# Shaping a nanobody interface against a YodL domain

The target was a YodL domain-containing protein from Oscillospiraceae, or possibly one domain of it: MASLLDPQRRKQRFLLYQLELDEQNAIPFAFKDVEALKKAGYEQPPAAQYRLVWTGEIYCPTEQSDAEVLKRLFSDFSEELPEGCCGRQIALSDVIELDHEPKRTYYYVSGQNDFRQVRFSPMLAKKDRPEGI

The starting binder was a nanobody (VHH): EVQLVESGGGLVQPGGSLRLSCVGSGRLSDLRSVGWYRQAPGQEPEFLARIRRSDIIGYADSVKGRFTISRDLAKSTVYLQMDYLKPEDTAVYYCNAIPAETGEKAWGQGTQVTVSS

Folding the sequences together gives this model.
């Protein structure tokens, strides 16, 4: 049985990065908006201080904008952590990668409905496992 | 109470493919999510894939790129397409569901997948 949504649907791959926090690593913009990031002296989120905590996909209408996808992701992950996530509940200062092969865009979570496009070097972020994600 | 029935298991050669089905007694929209797990003899159950009501999908690293979860709301069915099967994929495969109302996992009875030459 063919789905009526297949010709007008796409799979959007995404990655979630969160600041690596501990007693010895005070990060002044943690859990804060993009203005706090700038006040701390960062033009862009410092990827080396981040950890990749989850990867997944979301089925979307083909025309659905990044902003709409990000809002859906934030809403869902605010209610329940996904299985296999090694991080914490989604929050301000998180970075979300949307993979549009070959283009990748990065968004700093600045608020519940406020996602700011940023530059982010994923190669610098910490990994969960040696095999990679 | 949600009831789940898996099907589609069987014997397949290495490199082959199978599609498992998980049919639920109610509407899939009444479930927060449906997931697939497997268990081989002497091992703990292993998470494979999960699709949430929001159409967010996650995979275990061990099956990324080989397994695909999907659903058909009209048939109240969740599928697991398994490609490039290996002998180490041999296990009983279970689906489970998390009802939105209760939040408590419900499990199917399982379907055997055997990958052998």
């Amino acid at each position: 049985m063919a789905s009526l949504l297949d010709p007008q649907r796409r799979k959007q791959r995404f990655l979630l990065y969160q600041l690596e926090l501990d007693e010895q690593n005070a990060i002044p913009f943690a859990f804060k908006d993009v203005e706090a990031l700038k006040k701390a002296g960062y033009e862009q989120p410092p990827a080396a201080q981040y950890r990749l905590v989850w990867t997944g996909e979301i089925y979307c209408p083909t025309e659905q904008s990044d902003a709409e996808v990000l809002k859906r992701l934030f809403s869902d992950f605010s209610e329940e952590l996904p299985e296999g996530c090694c991080g914490r509940q989604i929050a301000l200062s998180d970075v979300i990668e949307l993979d549009h092969e070959p283009k990748r865009t990065y968004y700093y979570v600045s608020g519940q409905n406020d996602f700011r496009q940023v530059r982010f070097s994923p190669m610098l972020a910490k990994k969960d496992r040696p095999e990679g994600i | 109470e949600v009831q789940l029935v898996e099907s589609g298991g069987g014997l397949v050669q290495p490199g082959g493919s199978l599609r498992l089905s998980c049919v639920g007694s109610g509407r899939l929209s009444d479930l927060r999510s449906v997931g697939w797990y497997r268990q081989a003899p002497g091992q703990e159950p292993e998470f494979l894939a999960r699709i949430r009501r929001s159409d967010i999908i996650g995979y275990a690293d061990s099956v990324k790129g080989r397994f695909t979860i999907s659903r058909d709301l009209a048939k109240s069915t969740v599928y697991l397409q398994m490609d490039y099967l290996k002998p180490e994929d041999t296990a009983v495969y279970y689906c489970n569901a998390i009802p939105a109302e209760t939040g408590e996992k419900a499990w199917g009875q399982g379907t055997q997948v055997t990958v052998s030459s």

The site combined a target strand around Glu57 and Tyr59, a hydrophobic patch including Ile58, Leu73 and Phe77, and an acidic helix and loop running from Asp76 to Glu83. The nanobody approached it mainly through CDR2, its second complementarity-determining region, while its framework met target Glu83. Residues are numbered sequentially along each chain, without an antibody numbering scheme.

All structures and effects on binding were computed from predicted interfaces, and none was measured. Each candidate carried mutations in the binder and was compared with the parent, the best design up to that point.

## CDR2 across the strand and helix

The predicted effect of Ile57→Asn was to weaken binding. In the parent, binder Ile57 made a backbone hydrogen bond with target Glu57 and laid its side chain against target Glu57 and Tyr59. The candidate could not be placed reliably, perhaps because a polar amide covered this strand less well than a branched hydrocarbon. The mutation was dropped.

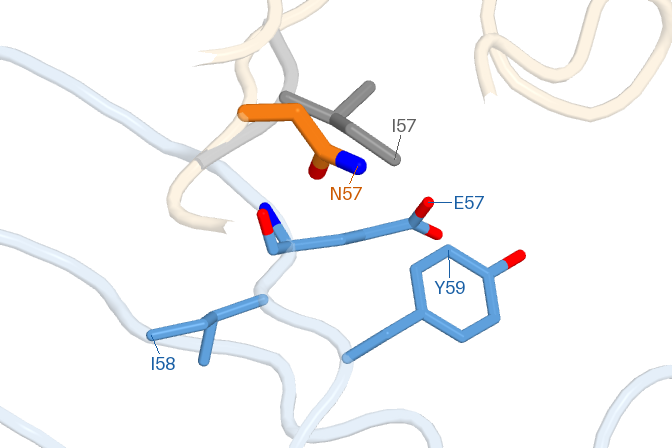
Ile57→Asn beside target Glu57, Ile58 and Tyr59, with the old side chain in gray, the new one in orange and target residues in blue. Throughout, dashed lines are the polar contacts of just the one model drawn; the text follows the consensus of the predictions, so the two can differ.

Compared with the parent, the Arg52→Phe candidate ranked lower for predicted binding. Binder Arg52 had formed a salt bridge with target Asp76 and a hydrogen bond to the backbone of target Glu80. Phenylalanine can supply neither, which may explain why no convincing complex emerged. The parent stood.

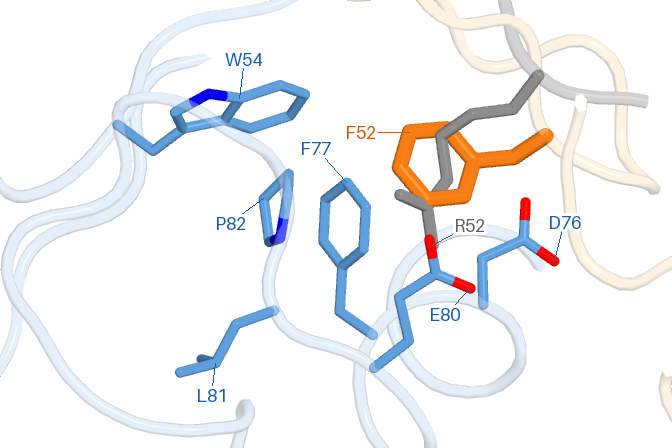
Arg52→Phe near target Trp54, Asp76, Phe77 and Glu80.

With Ile56→Leu, the binder's engagement with the target was expected to be impaired. Binder Ile56 had nestled among target Phe14, Trp54, Ile58, Leu73, Asp76 and Phe77, whereas the candidate's position was uncertain. Leucine is similarly hydrophobic but branches farther from the backbone, so shape probably mattered. Isoleucine stayed.

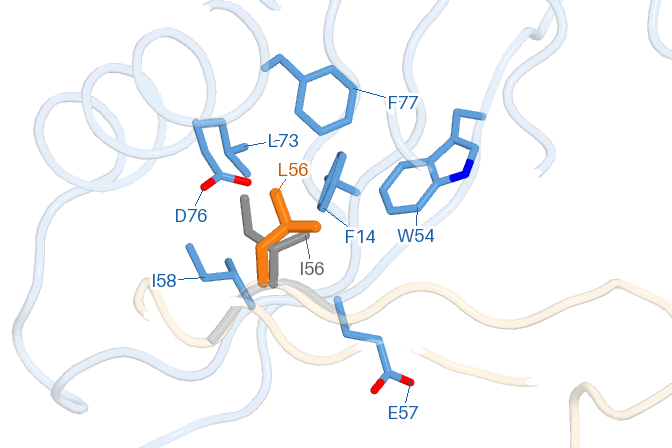
Ile56→Leu among target Phe14, Trp54, Ile58, Leu73 and Phe77.

The Arg52→Tyr/Asp55→Gly change seemed to help greatly in the prediction. Binder Tyr52 exchanged arginine's polar bonds for packing against target Asp76, Phe77 and Glu80. Binder Asp55 had made a salt bridge with target Arg9 and contacted target Tyr59; glycine instead offered Arg9 a backbone hydrogen bond.

The nanobody also shifted. Its Ser33 gained a hydrogen bond to target Glu80, and its Ser54 added contacts with target Arg72 and Asp76. Meanwhile, its Arg50 lost a salt bridge to target Glu83, and its Ile56 left target Phe14 and Trp54. A broad ring and a flexible glycine may have let the loop settle against the helix, although their contributions could not be separated. This candidate became the parent.

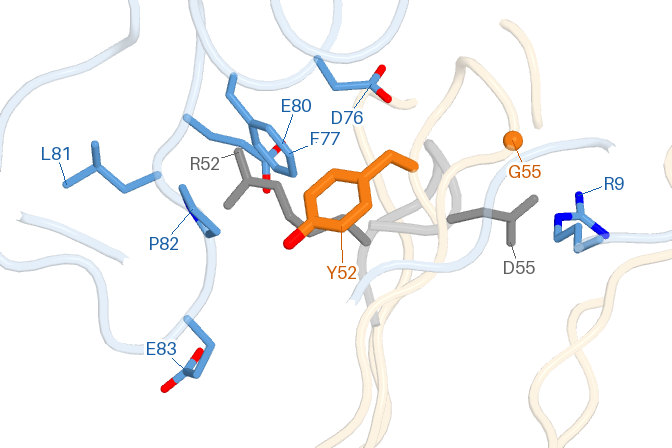
Arg52→Tyr/Asp55→Gly with target Arg9, Asp76, Phe77 and Glu80.

Ser54→Asn/Ile57→Asn was predicted to weaken binding severely. Binder Ser54 had hydrogen-bonded to target Arg72 and Asp76, while binder Ile57 now lay against target Arg9 and paired with the backbone of target Tyr59. The candidate had no dependable placement and was discarded. Asn57 had already been unfavorable alone, so the role of Asn54 remained unclear.

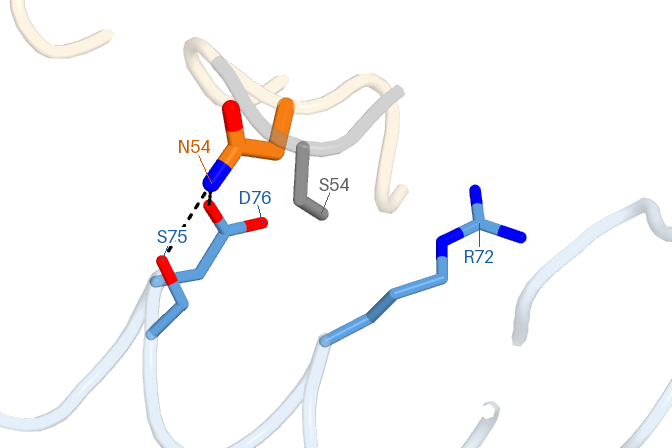
Ser54→Asn beside target Arg72, Ser75 and Asp76.

## The acidic face and the surrounding loops

Set against the parent, Arg53→Ser/Glu101→Arg ranked far lower for computed binding. Binder Arg53 had only grazed target Asp76, and Ser53 made no lasting contact; nor did either residue at position 101 in CDR3. The nanobody nevertheless moved: its Arg32 switched salt-bridge partners from target Glu79 to Glu80, its Ser33 released target Glu80, and its Tyr52 left target Asp76. Contacts at the mutated positions did not explain the decline, and neither mutation was kept.

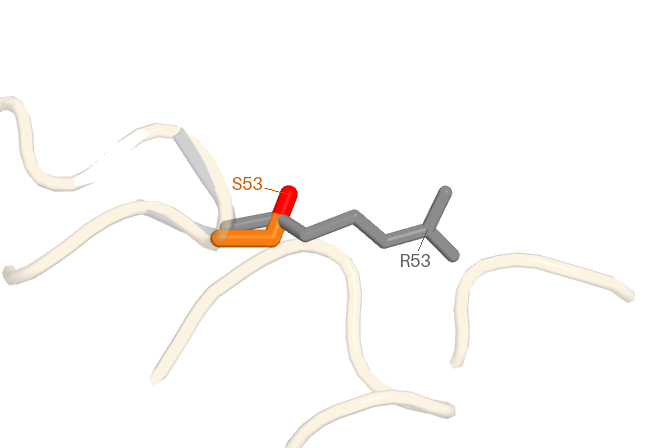
Arg53→Ser, with the old binder superimposed on the new pose and no target residue near enough to draw.

If the binder took on Tyr52→Arg/Arg53→Ser, its engagement was predicted to be greatly impaired. The pair removed the ring lying on target Asp76, Phe77 and Glu80, along with the neighboring arginine, and left no trustworthy arrangement of the complex. Losing that packing was a plausible cause, but Ser53 could also have contributed. The parent was retained.

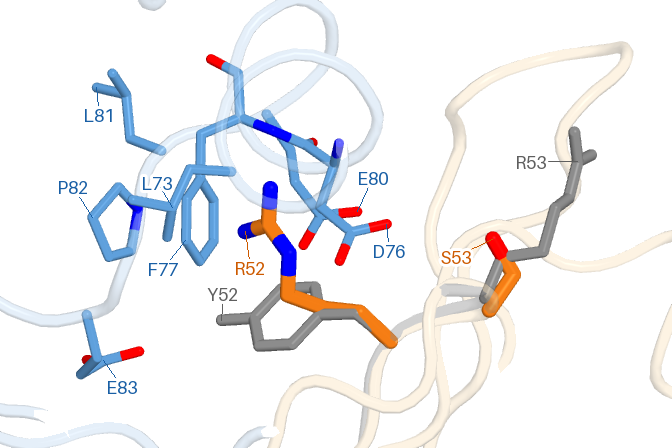
Tyr52→Arg/Arg53→Ser overlaid on the parent's pose, near target Asp76, Phe77, Glu80 and Pro82.

The Ser33→Arg/Ser54→Thr change appeared to hurt modelled binding badly. Binder Ser33, in CDR1, had hydrogen-bonded to target Glu80, and binder Ser54 to target Arg72 and Asp76. Although arginine might seem suited to an acidic surface, the candidate could not be positioned with confidence and was set aside. Extra bulk at 33 or branching at 54 may have disturbed those bonds.

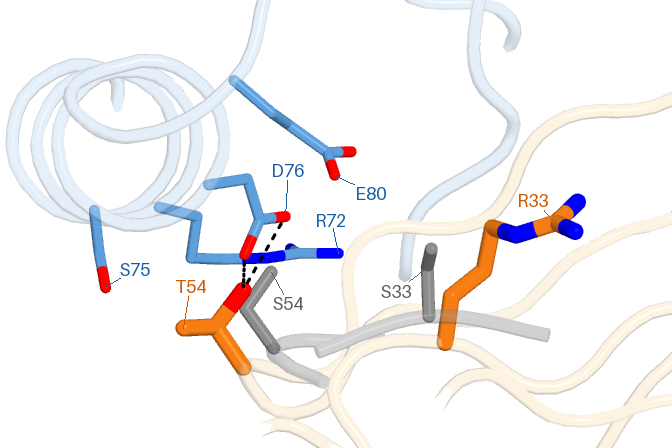
Ser33→Arg/Ser54→Thr with target Arg72, Ser75, Asp76 and Glu80.

What Ser33→Thr/Ser54→Asn did to predicted binding was weaken it sharply. Both replacements can form hydrogen bonds, yet no reliable complex showed them taking over the serines' bonds to target Glu80 and Asp76. Polarity alone was apparently insufficient at one or both positions. The parent was unchanged.

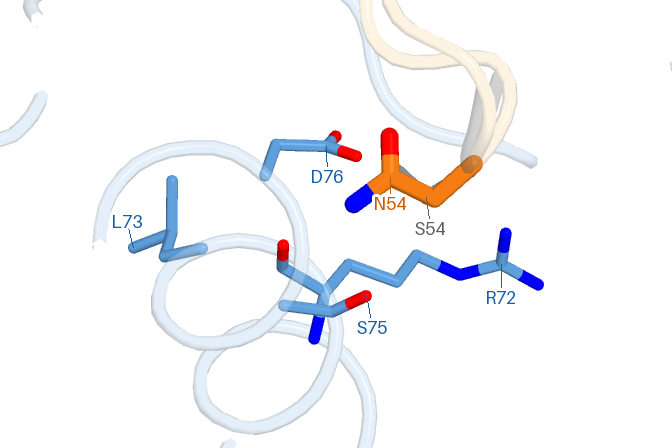
Ser54→Asn overlaid on the parent's pose, beside target Arg72, Leu73, Ser75 and Asp76.

Benchmarked against the parent, Tyr52→Phe ranked much lower for predicted binding. Removing just the hydroxyl left the nanobody without a well-defined placement. Binder Tyr52 had contributed packing on target Asp76, Phe77 and Glu80, which phenylalanine could in principle preserve, so those contacts did not account for the loss. The hydroxyl may have suited the polar surroundings, and tyrosine was kept.

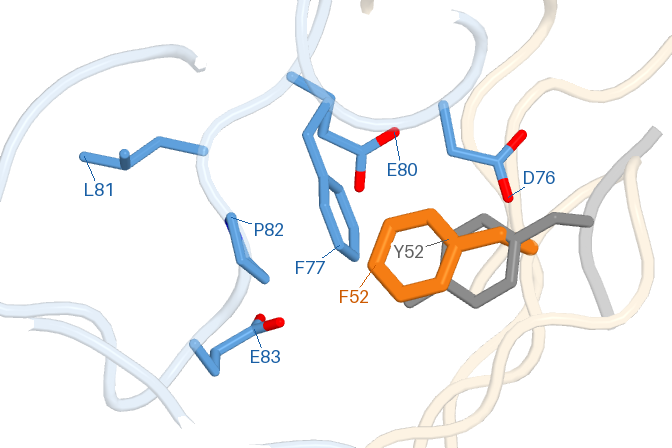
Tyr52→Phe near target Asp76, Phe77, Glu80, Pro82 and Glu83.

## The hydrophobic patch and adjoining helix

On adopting Ile56→Leu, this parent was expected to engage the target far less well. Leucine touched the same target residues as isoleucine: Ile58, Cys60, Arg72 and Leu73. The contacts therefore offered no explanation, although the result again suggested a preference for isoleucine's shape. Leucine was not carried forward.

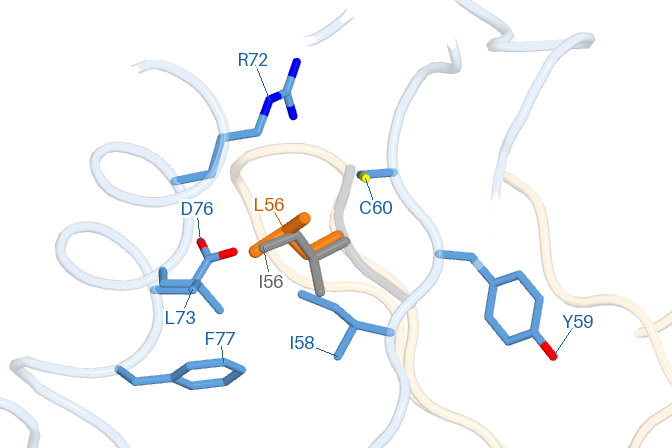
Ile56→Leu among target Ile58, Cys60, Arg72 and Leu73.

The Tyr52→His/Ile56→Trp change seemed to do considerable harm to computed binding. It put a smaller ring where the binder had covered target Asp76, Phe77 and Glu80, and a much larger side chain where it had met target Ile58 and Leu73. Lost packing or crowding could have been responsible, but the complex was too uncertain to tell. Both mutations were dropped.

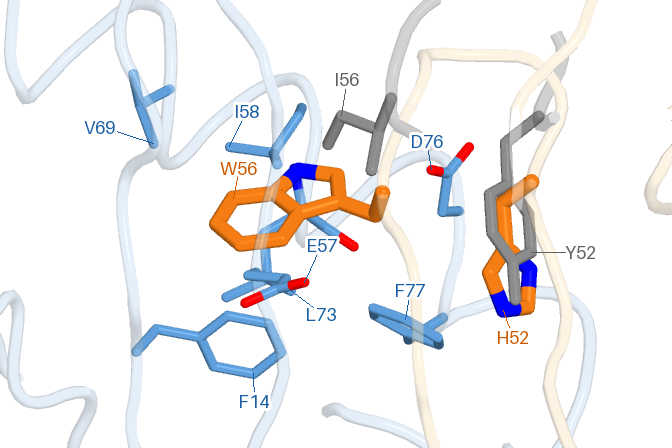
Tyr52→His/Ile56→Trp with target Phe14, Ile58, Leu73, Asp76 and Phe77.

The predicted effect of Ser54→Tyr was to strengthen binding. Binder Tyr54 gave up serine's side-chain hydrogen bond to target Asp76 but kept the backbone bonds to target Arg72 and Asp76. Its ring spread across target Arg72, Ser75 and Asp76, and this wider coverage probably helped.

The pose shifted as well. Binder Arg53 gained a backbone hydrogen bond to target Asp76 and replaced binder Arg32 in a salt bridge with target Glu79. Binder Tyr37 packed against target Glu83, while binder Tyr52 left target Phe77. This candidate became the parent.

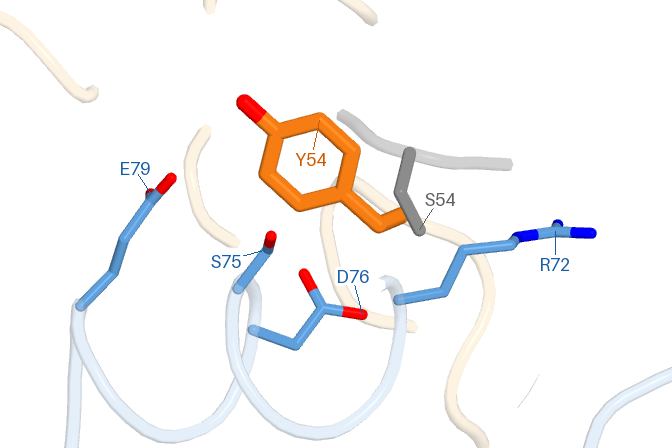
Ser54→Tyr beside target Arg72, Ser75, Asp76 and Glu79.

## The strand edge and the acidic loop

Relative to the new parent, Ile57→Lys ranked far lower for modelled binding. Binder Ile57 had again been resting on target Glu57 and Tyr59. Lysine preserved the backbone bond and packing with Glu57, but lost Tyr59 and formed no salt bridge. A new contact between binder Tyr52 and target Trp54 apparently did not compensate. Isoleucine stayed, its nonpolar shape probably the better match for the strand.

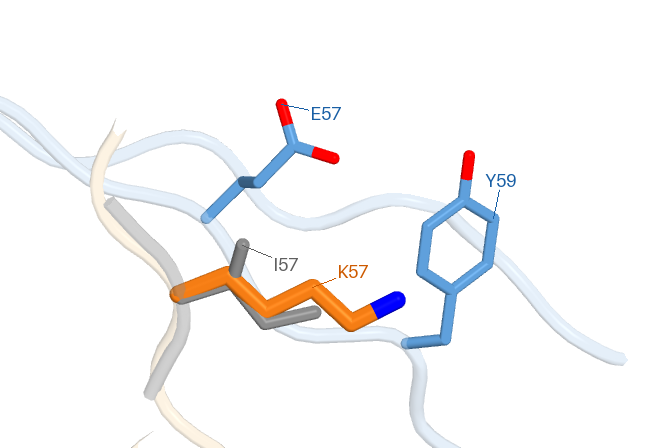
Ile57→Lys against target Glu57 and Tyr59.

With Ser33→Asp/Tyr52→Thr, engagement was expected to suffer greatly. Binder Ser33 had bonded to target Glu80, while binder Tyr52 lay on target Asp76, Glu80 and Pro82 and hydrogen-bonded to the backbone of target Glu83. No credible pose resulted, and the parent stood. Aspartate may have been repelled by Glu80, or threonine may have been too short to replace the ring.

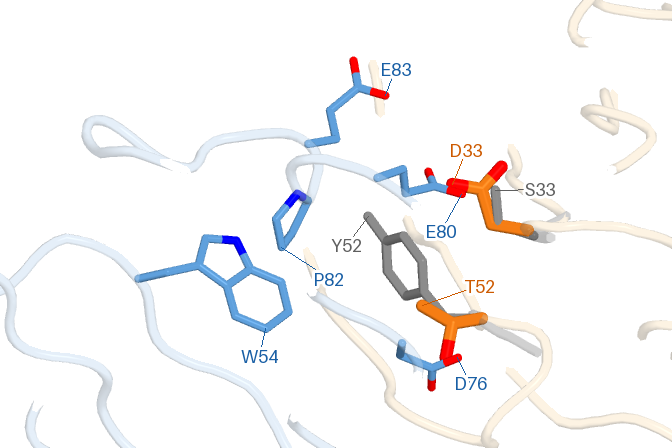
Ser33→Asp/Tyr52→Thr overlaid on the parent's pose, near target Asp76, Glu80, Pro82 and Glu83.

The Tyr52→Met change appeared to hurt substantially in the prediction. Methionine still lay against target Asp76, Glu80 and Pro82 but lacked the hydrogen bond to the backbone of target Glu83. Binder Tyr37 also lost its packing on Glu83, and binder Arg71 came near the similarly charged target Arg72. These costs presumably outweighed new contacts from binder Ile51 and Gly55 to target Tyr59. Tyrosine was retained.

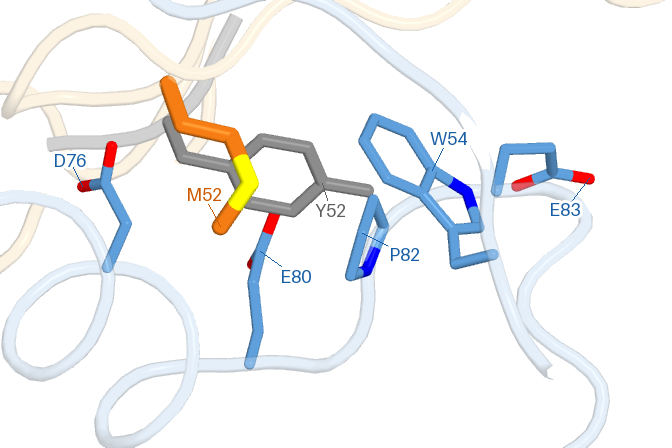
Tyr52→Met with target Trp54, Asp76, Glu80, Pro82 and Glu83.

Arg32→Lys/Ile57→Pro was computed to weaken binding greatly. Binder Arg32 had leaned on target Glu79, and binder Ile57 had paired with the backbone of target Glu57. The candidate's placement was unresolved, and it was discarded. Proline restricts the backbone and lacks an amide hydrogen, so it may have disrupted the pairing, though an effect of Lys32 could not be excluded.

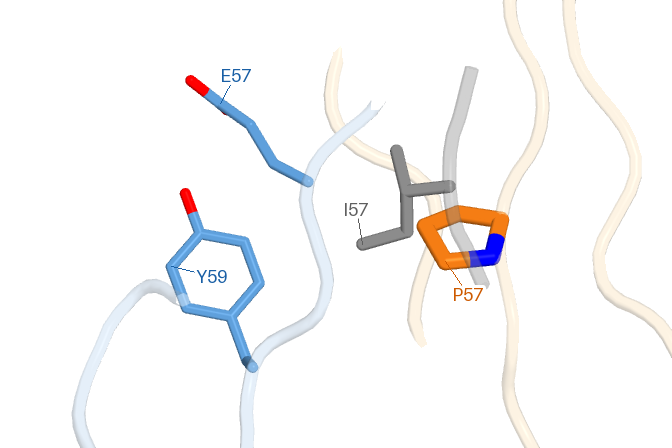
Ile57→Pro beside target Glu57 and Tyr59.

## The interface as a whole

The best design carried Arg52→Tyr/Ser54→Tyr/Asp55→Gly: EVQLVESGGGLVQPGGSLRLSCVGSGRLSDLRSVGWYRQAPGQEPEFLARIYRYGIIGYADSVKGRFTISRDLAKSTVYLQMDYLKPEDTAVYYCNAIPAETGEKAWGQGTQVTVSS

It ranked far above the starting nanobody for predicted binding, and its interface was modelled with moderate confidence.

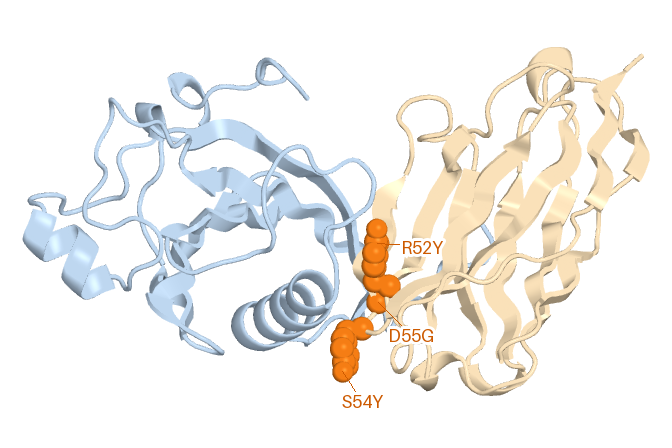
The whole final complex, with the target in pale blue, the binder in pale orange and the side chains that differ from the start as orange spheres.

The predictions favored a CDR2 that covered the target's helix with aromatic rings while anchoring itself through backbone hydrogen bonds. At binder position 52 they preferred tyrosine, which combined packing with a hydrogen bond to the target's acidic loop; neither phenylalanine nor methionine could replace it. Tyrosine also suited binder position 54, over target Arg72, Ser75 and Asp76. Binder Gly55 belonged to this arrangement, although it was never tested alone.

Isoleucine was favored at binder position 56, in the hydrophobic patch, and at 57, along the target strand. Around this core, binder Ser33 bonded to target Glu80, binder Arg53 paired with target Glu79, and framework Tyr37 and Phe47 met target Glu83. Evidence for these supporting residues was weaker, since positions 33 and 53 changed only alongside other mutations and the framework was never varied.

The predictions argued against removing the hydroxyl at binder position 52, moving the branch at 56, or placing asparagine or lysine at 57. Nor did the target's acidity make positive charge a dependable aid: every candidate that introduced an arginine or lysine ranked below its parent. What the modelled interface appeared to favor was closely fitted packing, supported by well-placed hydrogen bonds.